The binder covered a surface of Bacillales thioredoxin made up of an exposed β-strand edge, the neighbouring helices and the loops around them. All structures described here, and all gains and losses in binding, were computed rather than measured.

Target sequence: MQRLYQLSEIKKMIQERALVLLLIKTNQCGVCESIQAKAAGLLESYAGVKGIYVFMEDAPDTAAEYLALSAPTLLLFCQGKEVYRESRFVRFDELEKVLQRYEEALGNL

Starting minibinder, 71 residues: QSLKEIVREYFEENPKITREEMYEFGEKLARKFGFEKEVEPNSYILLKNGKTVAELNLDEDNSLDVALFKQ

Predicted structure:
């Protein structure tokens, strides 16, 4: 997953890529590291999905922009629009189902 | 009752917990489902056949964070 440092970079990526998975994390979050590692591994099977992450400490305005009140927060964007999120309670079986659905939907366009 | 349902209910009913309460819940899950465990000061990791199935984490504000990797 690619690390970004500014909200402007995040917005640009979301607008330029068809599918973007964003992880909003903090430095003091053990489960955030496990989530990031698993998400990175999952995305190896979903080449159409761009993985990005940001630390709240680097870009605190990102939390306000996306209403991410806590970490970890995982957001999926499809064609610039948020279509899925999980915060503090992350289910990778559900995330994979959602990735499959949106990748298939875009493949049919 | 599935692992996902039990953990979701606990998460929703317990917005703030102590480390001891997180450990007790982790032990209950490990016993109920026959999971192995790895315990750290702020994490309770549940495993089956050497693969992580769930992780419980206690944040600085005494909030429970959960990752479910498999059902």
């Amino acid at each position: 997953m690619q690390r970004l440092y500014q909200l402007s970079e995040i917005k640009k990526m979301i607008q330029e890529r068809a599918l973007v998975l964003l992880l909003i994390k903090t430095n003091q979050c053990g489960v955030c590291e496990s989530i990031q590692a698993k998400a990175a591994g999952l995305l190896e099977s979903y080449a159409g999905v761009k993985g990005i992450y940001v630390f709240m400490e680097d870009a605190p305005d990102t939390a306000a922009e996306y209403l991410a009140l806590s970490a970890p927060t995982l957001l999926l964007f499809c064609q610039g629009k948020e279509v899925y999120r999980e915060s503090r309670f992350v289910r990778f079986d559900e995330l994979e189902k959602v990735l499959q659905r949106y990748e298939e939907a875009l493949g049919n366009l | 009752q599935s692992l996902k349902e039990i953990v979701r209910e606990y998460f929703e009913e317990n917005p703030k917990i102590t480390r001891e309460e997180m450990y007790e819940f982790g032990e209950k899950l490990a016993r109920k489902f026959g999971f192995e465990k790895e315990v750290e000061p702020n994490s309770y990791i549940l495993l089956k056949n050497g693969k992580t199935v769930a992780e419980l984490n206690l944040d600085e504000d005494n909030s429970l964070d959960v990752a479910l990797f498999k059902q």

In the starting design, the binder's fourth strand made backbone hydrogen bonds through L64, V66 and L68 to target R88, V90 and F92. Its first helix covered target F89, and its third strand lay against target V31.

The first mutant combined K4Y and D65N. Binder K4, in the first helix, had only grazed target F89 and D93, while D65, in the fourth strand, had touched target V31 and P72 and formed a salt bridge with R88. The pair was expected to enhance affinity and became the current lead. Y4 rested against target F89 and R91, whereas N65 kept only V31. The added aromatic packing may have outweighed the lost salt bridge, though neither mutation was tested alone.

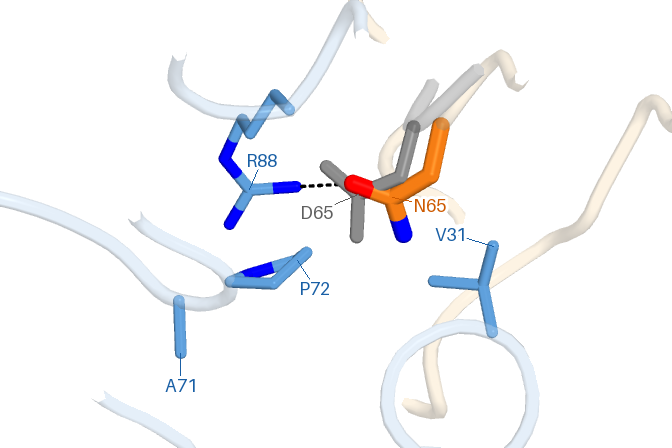
D65N beside target V31, A71, P72 and R88, with the old side chain gray, the new one orange and target residues blue. Dashes in these pictures mark polar contacts in a single prediction; the text goes by what most predictions agree on, which may be fewer bonds.

F11L and E60D replaced a first-helix ring lying on target R88 and F89 and a loop residue touching target Q28. The mutant scored far below the current lead. The model could not place it reliably, possibly because leucine lacked the ring's broad face.

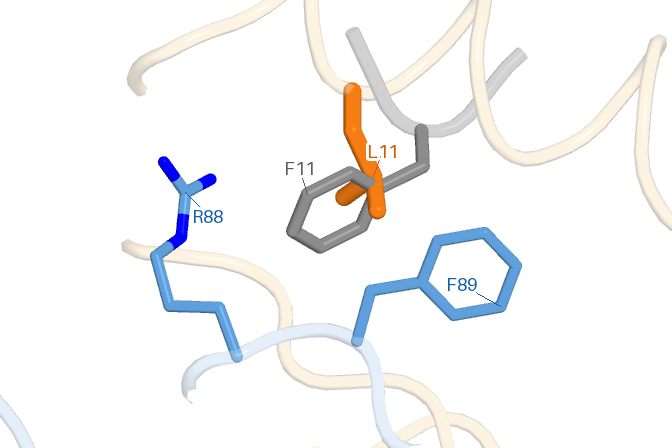
F11L with target R88 and F89.

In the fourth strand, N65Y altered a contact with target V31, and L68V shortened a side chain lying on target F89 and R91. Together they were predicted to diminish binding. Y65 added target P72 and R88, while V68 kept its backbone bonds but lost R91, suggesting that valine's shorter reach cost more than tyrosine supplied.

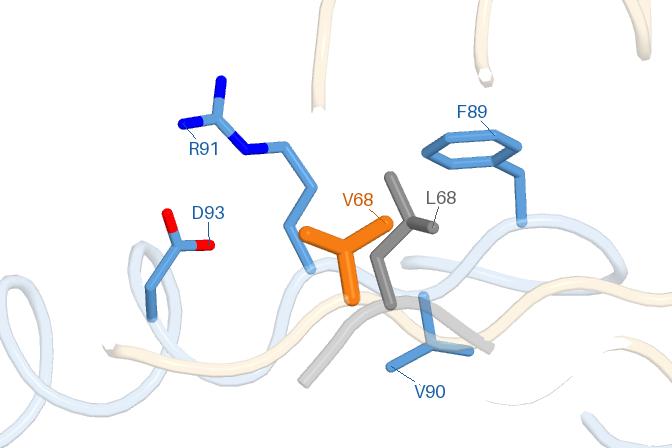
L68V with target F89, V90, R91 and D93.

E55V and N57E changed the third strand, where E55 had hydrogen-bonded to target S34 and N57 had touched target V31. This mutant was a better predicted binder and took over as the current lead. V55 met target V31, and E57 hydrogen-bonded to the backbone of target G30 and V31. A carboxylate suits the free amide groups at the start of a helix, and valine suits a nonpolar neighbour, so either could have helped.

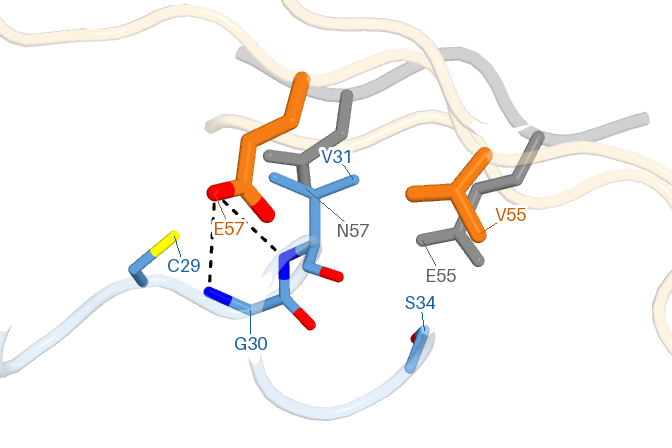
N57E and E55V with target C29, G30, V31 and S34.

V7I enlarged a first-helix residue resting on target F89, and E40K reversed a first-strand charge with no lasting target contact. The mutant scored above the current lead, and both mutations were kept. I7 still touched target F89, K40 stayed out of the interface, and binder L68 shifted from target F89 to R91. Isoleucine may have fitted the ring more snugly, but the contacts did not settle the cause.

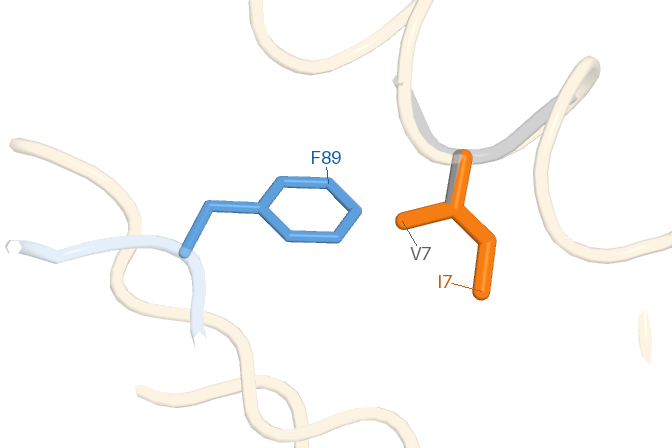
V7I with target F89.

F11K and V66S changed two binder side chains that touched target F89, one from the helix and one from the paired strand. By the model, the mutant was far less likely to bind. No dependable complex emerged, plausibly because polar groups had replaced the nonpolar cover around that ring.

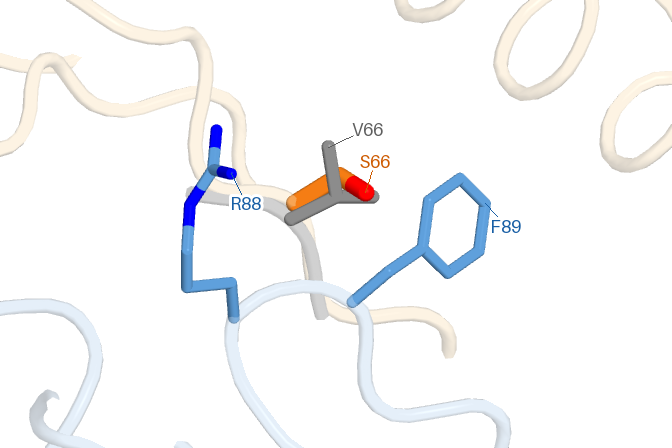
V66S laid onto the earlier design's pose, with target R88 and F89.

S63Q lengthened a fourth-strand residue that scarcely reached target R88, and F69L replaced a loop residue lying on target S34, K38 and F92. The combination was predicted to boost binding and was carried forward. Q63 lay against target R88, while L69 kept K38 and F92 but left S34. Glutamine's reach may have helped, and a ring appeared unnecessary at binder position 69.

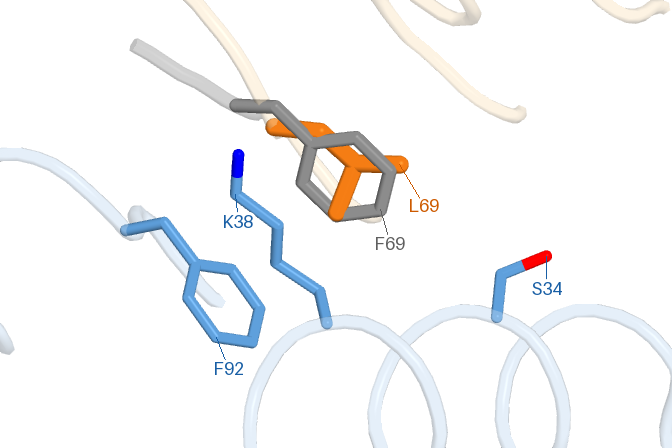
F69L with target S34, K38 and F92.

E57M and L64F came next. Binder E57 had bonded to the backbone of target G30 and V31, and L64 had used its own backbone to bond to target R88. Predicted affinity fell sharply. F64 retained its bond, but M57 merely touched target V31. Binder N65 also lost a hydrogen bond to target R88, and binder A67 moved from target I35 to F92. Losing the helix-capping carboxylate was a likely cause, although the bulk of F64 may have contributed.

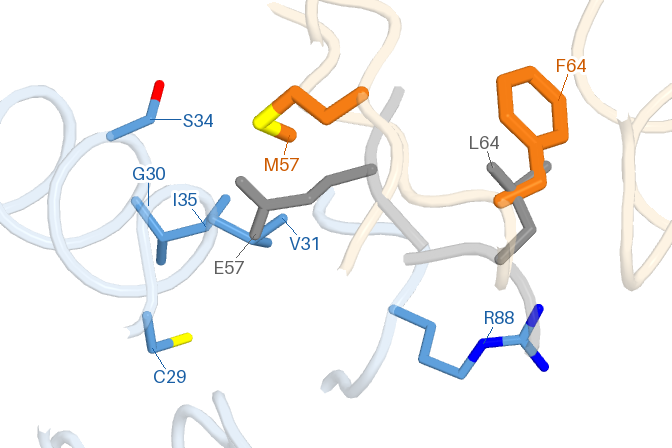
E57M and L64F with target C29, G30, V31, S34, I35 and R88.

Y4I, F11T and A67M replaced both first-helix rings on target F89 and a small strand residue facing target I35. The result was a much poorer predicted binder, with no trustworthy placement on the target. Lost aromatic packing, crowding by methionine, or both could have been responsible.

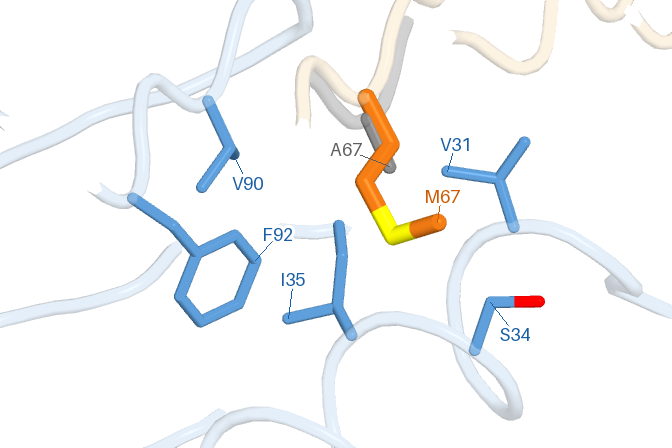
A67M with target V31, S34, I35, V90 and F92.

F11M, at the contact with target R88 and F89, was paired with L47I, in the second strand and outside the interface. The mutations were expected to reduce affinity greatly. M11 touched the same target residues, and binder L68 regained target F89, so the contacts alone did not explain the drop. A flexible chain may have packed less well than a flat ring.

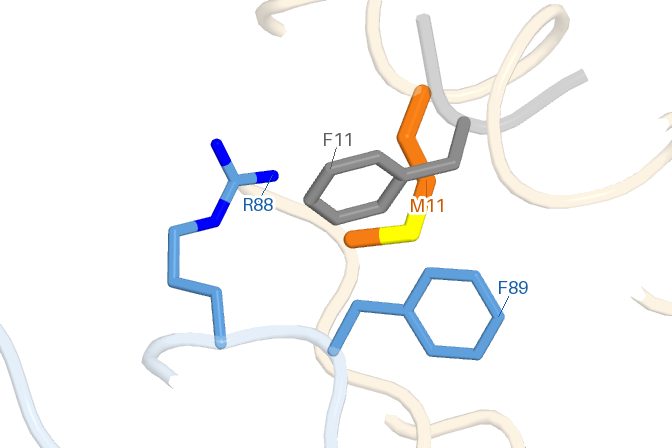
F11M with target R88 and F89.

Another mutant joined F11M to K28Y, at a second-helix position with no stable target contact. It fell far below the current lead in the predictions. M11 again met target R88 and F89, and Y28 gained no steady partner, which pointed toward the shared methionine.

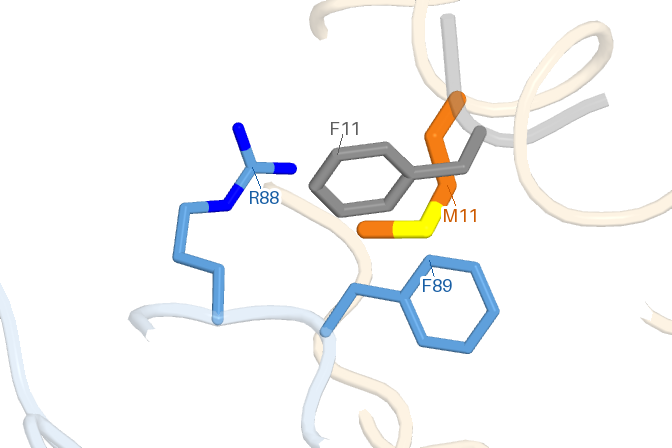
F11M, from the mutant carrying K28Y, with target R88 and F89.

F11M was also combined with E60K, at a loop position that no longer touched the target consistently. The model rated this mutant less likely to bind. M11 kept the same neighbours, K60 found none on the target, and binder Q71 gained a hydrogen bond to target D93, which may have softened the loss relative to the other methionine mutants.

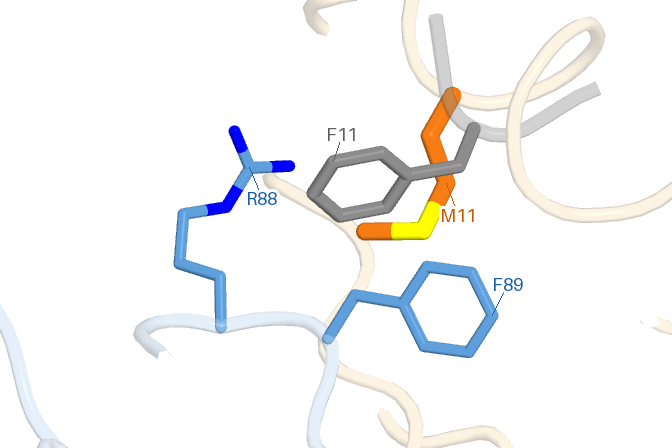
F11M, from the mutant carrying E60K, with target R88 and F89.

Y4R, Q63R and L68M altered the binder's contacts with target F89 and R91, with R88, and with R91, respectively. They were predicted to diminish binding severely. R4 formed salt bridges with target D93 and E94 but left F89 and sat near R91, while R63 lay against target R88. M68 traded target R91 for F89. Repulsion between arginines, together with the lost ring, probably outweighed the new salt bridges.

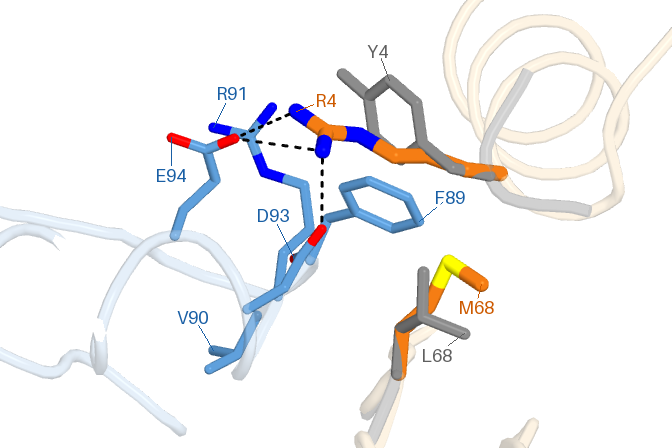
L68M and Y4R with target F89, V90, R91, D93 and E94.

Q63W and V66F put large rings into the fourth strand, where Q63 had touched target R88 and V66 target F89. Modelled binding was much weaker, and no convincing arrangement of the complex was found. Phenylalanine may have been too large to let the strands pair, though tryptophan could also have interfered.

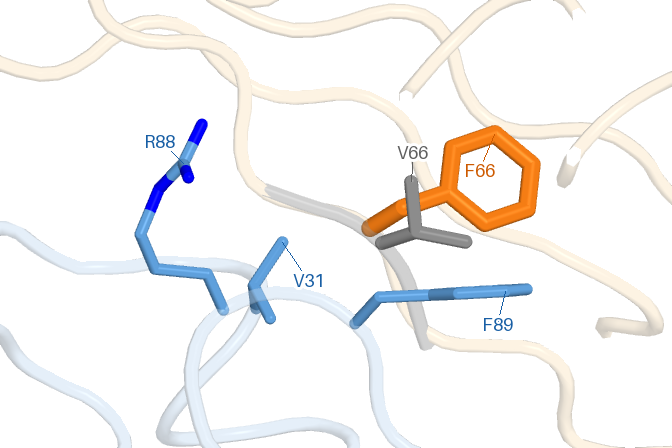
V66F with target V31, R88 and F89.

Y4E and Q63W replaced the tyrosine on target F89 and R91 and the glutamine on target R88. A large loss of affinity was predicted. E4 made a salt bridge with target R91 but lost F89 and approached the like-charged D93. W63 hardly reached target R88, and binder R8 came close to target R91. Once again, an ion pair seemed a poor exchange for packing.

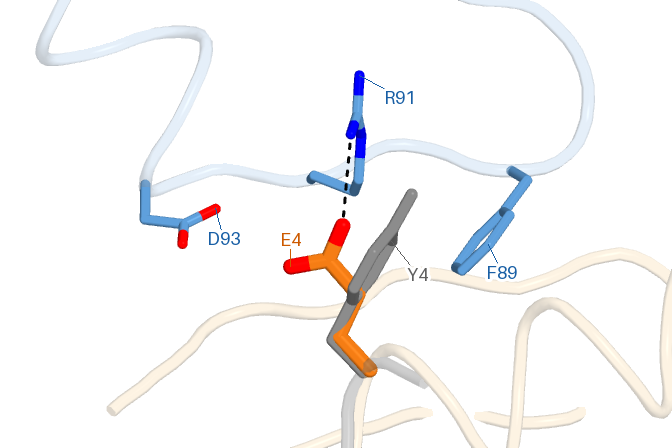
Y4E with target F89, R91 and D93.

L47I, E60K and K70A changed one second-strand and two loop residues, none in steady contact with the target. The mutant was expected to enhance affinity and became the current lead. The new side chains made no lasting contacts either, leaving the gain unexplained by the interface.

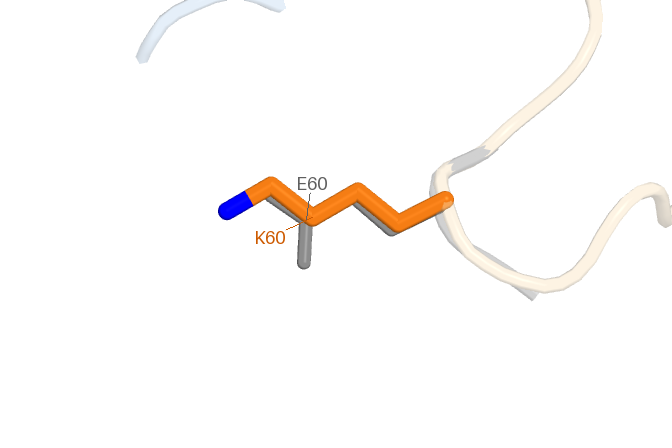
E60K, with no target residue close enough to be drawn.

This design was the best overall and a far better predicted binder than the start. It carried K4Y, V7I, E40K, L47I, E55V, N57E, E60K, S63Q, D65N, F69L and K70A.

Final sequence: QSLYEIIREYFEENPKITREEMYEFGEKLARKFGFEKEVKPNSYILIKNGKTVAVLELDKDNQLNVALLAQ

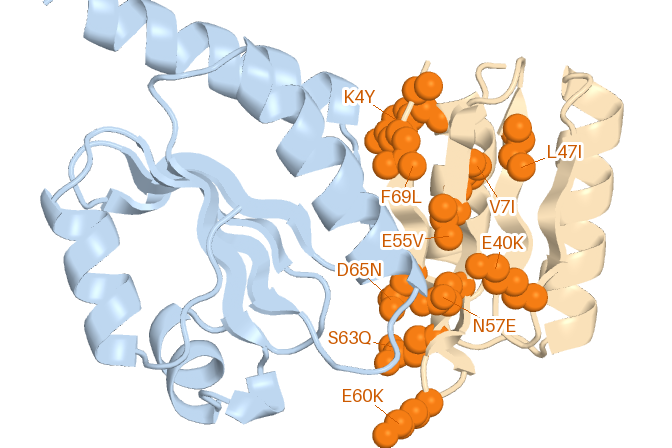
The final complex, with the target pale blue, the binder pale orange and side chains that differ from the start as orange spheres.

Overall, the predictions favored a binder strand bonded through the backbone of positions 64, 66 and 68 to target R88, V90 and F92, with target F89 enclosed by aromatic residues at binder positions 4 and 11 and branched nonpolar ones at 7 and 66. Near target G30 and V31, they favored binder V55 alongside a backbone-capping E57. Neutral polar Q63 and N65 suited target R88, while binder A67, L68 and L69 covered target I35, R91, and K38 with F92, respectively. Although mutations were always tested in groups, the predictions argued against replacing binder F11, charging position 4, removing the carboxylate at 57, making 66 polar or bulky, or placing arginine or tryptophan at 63.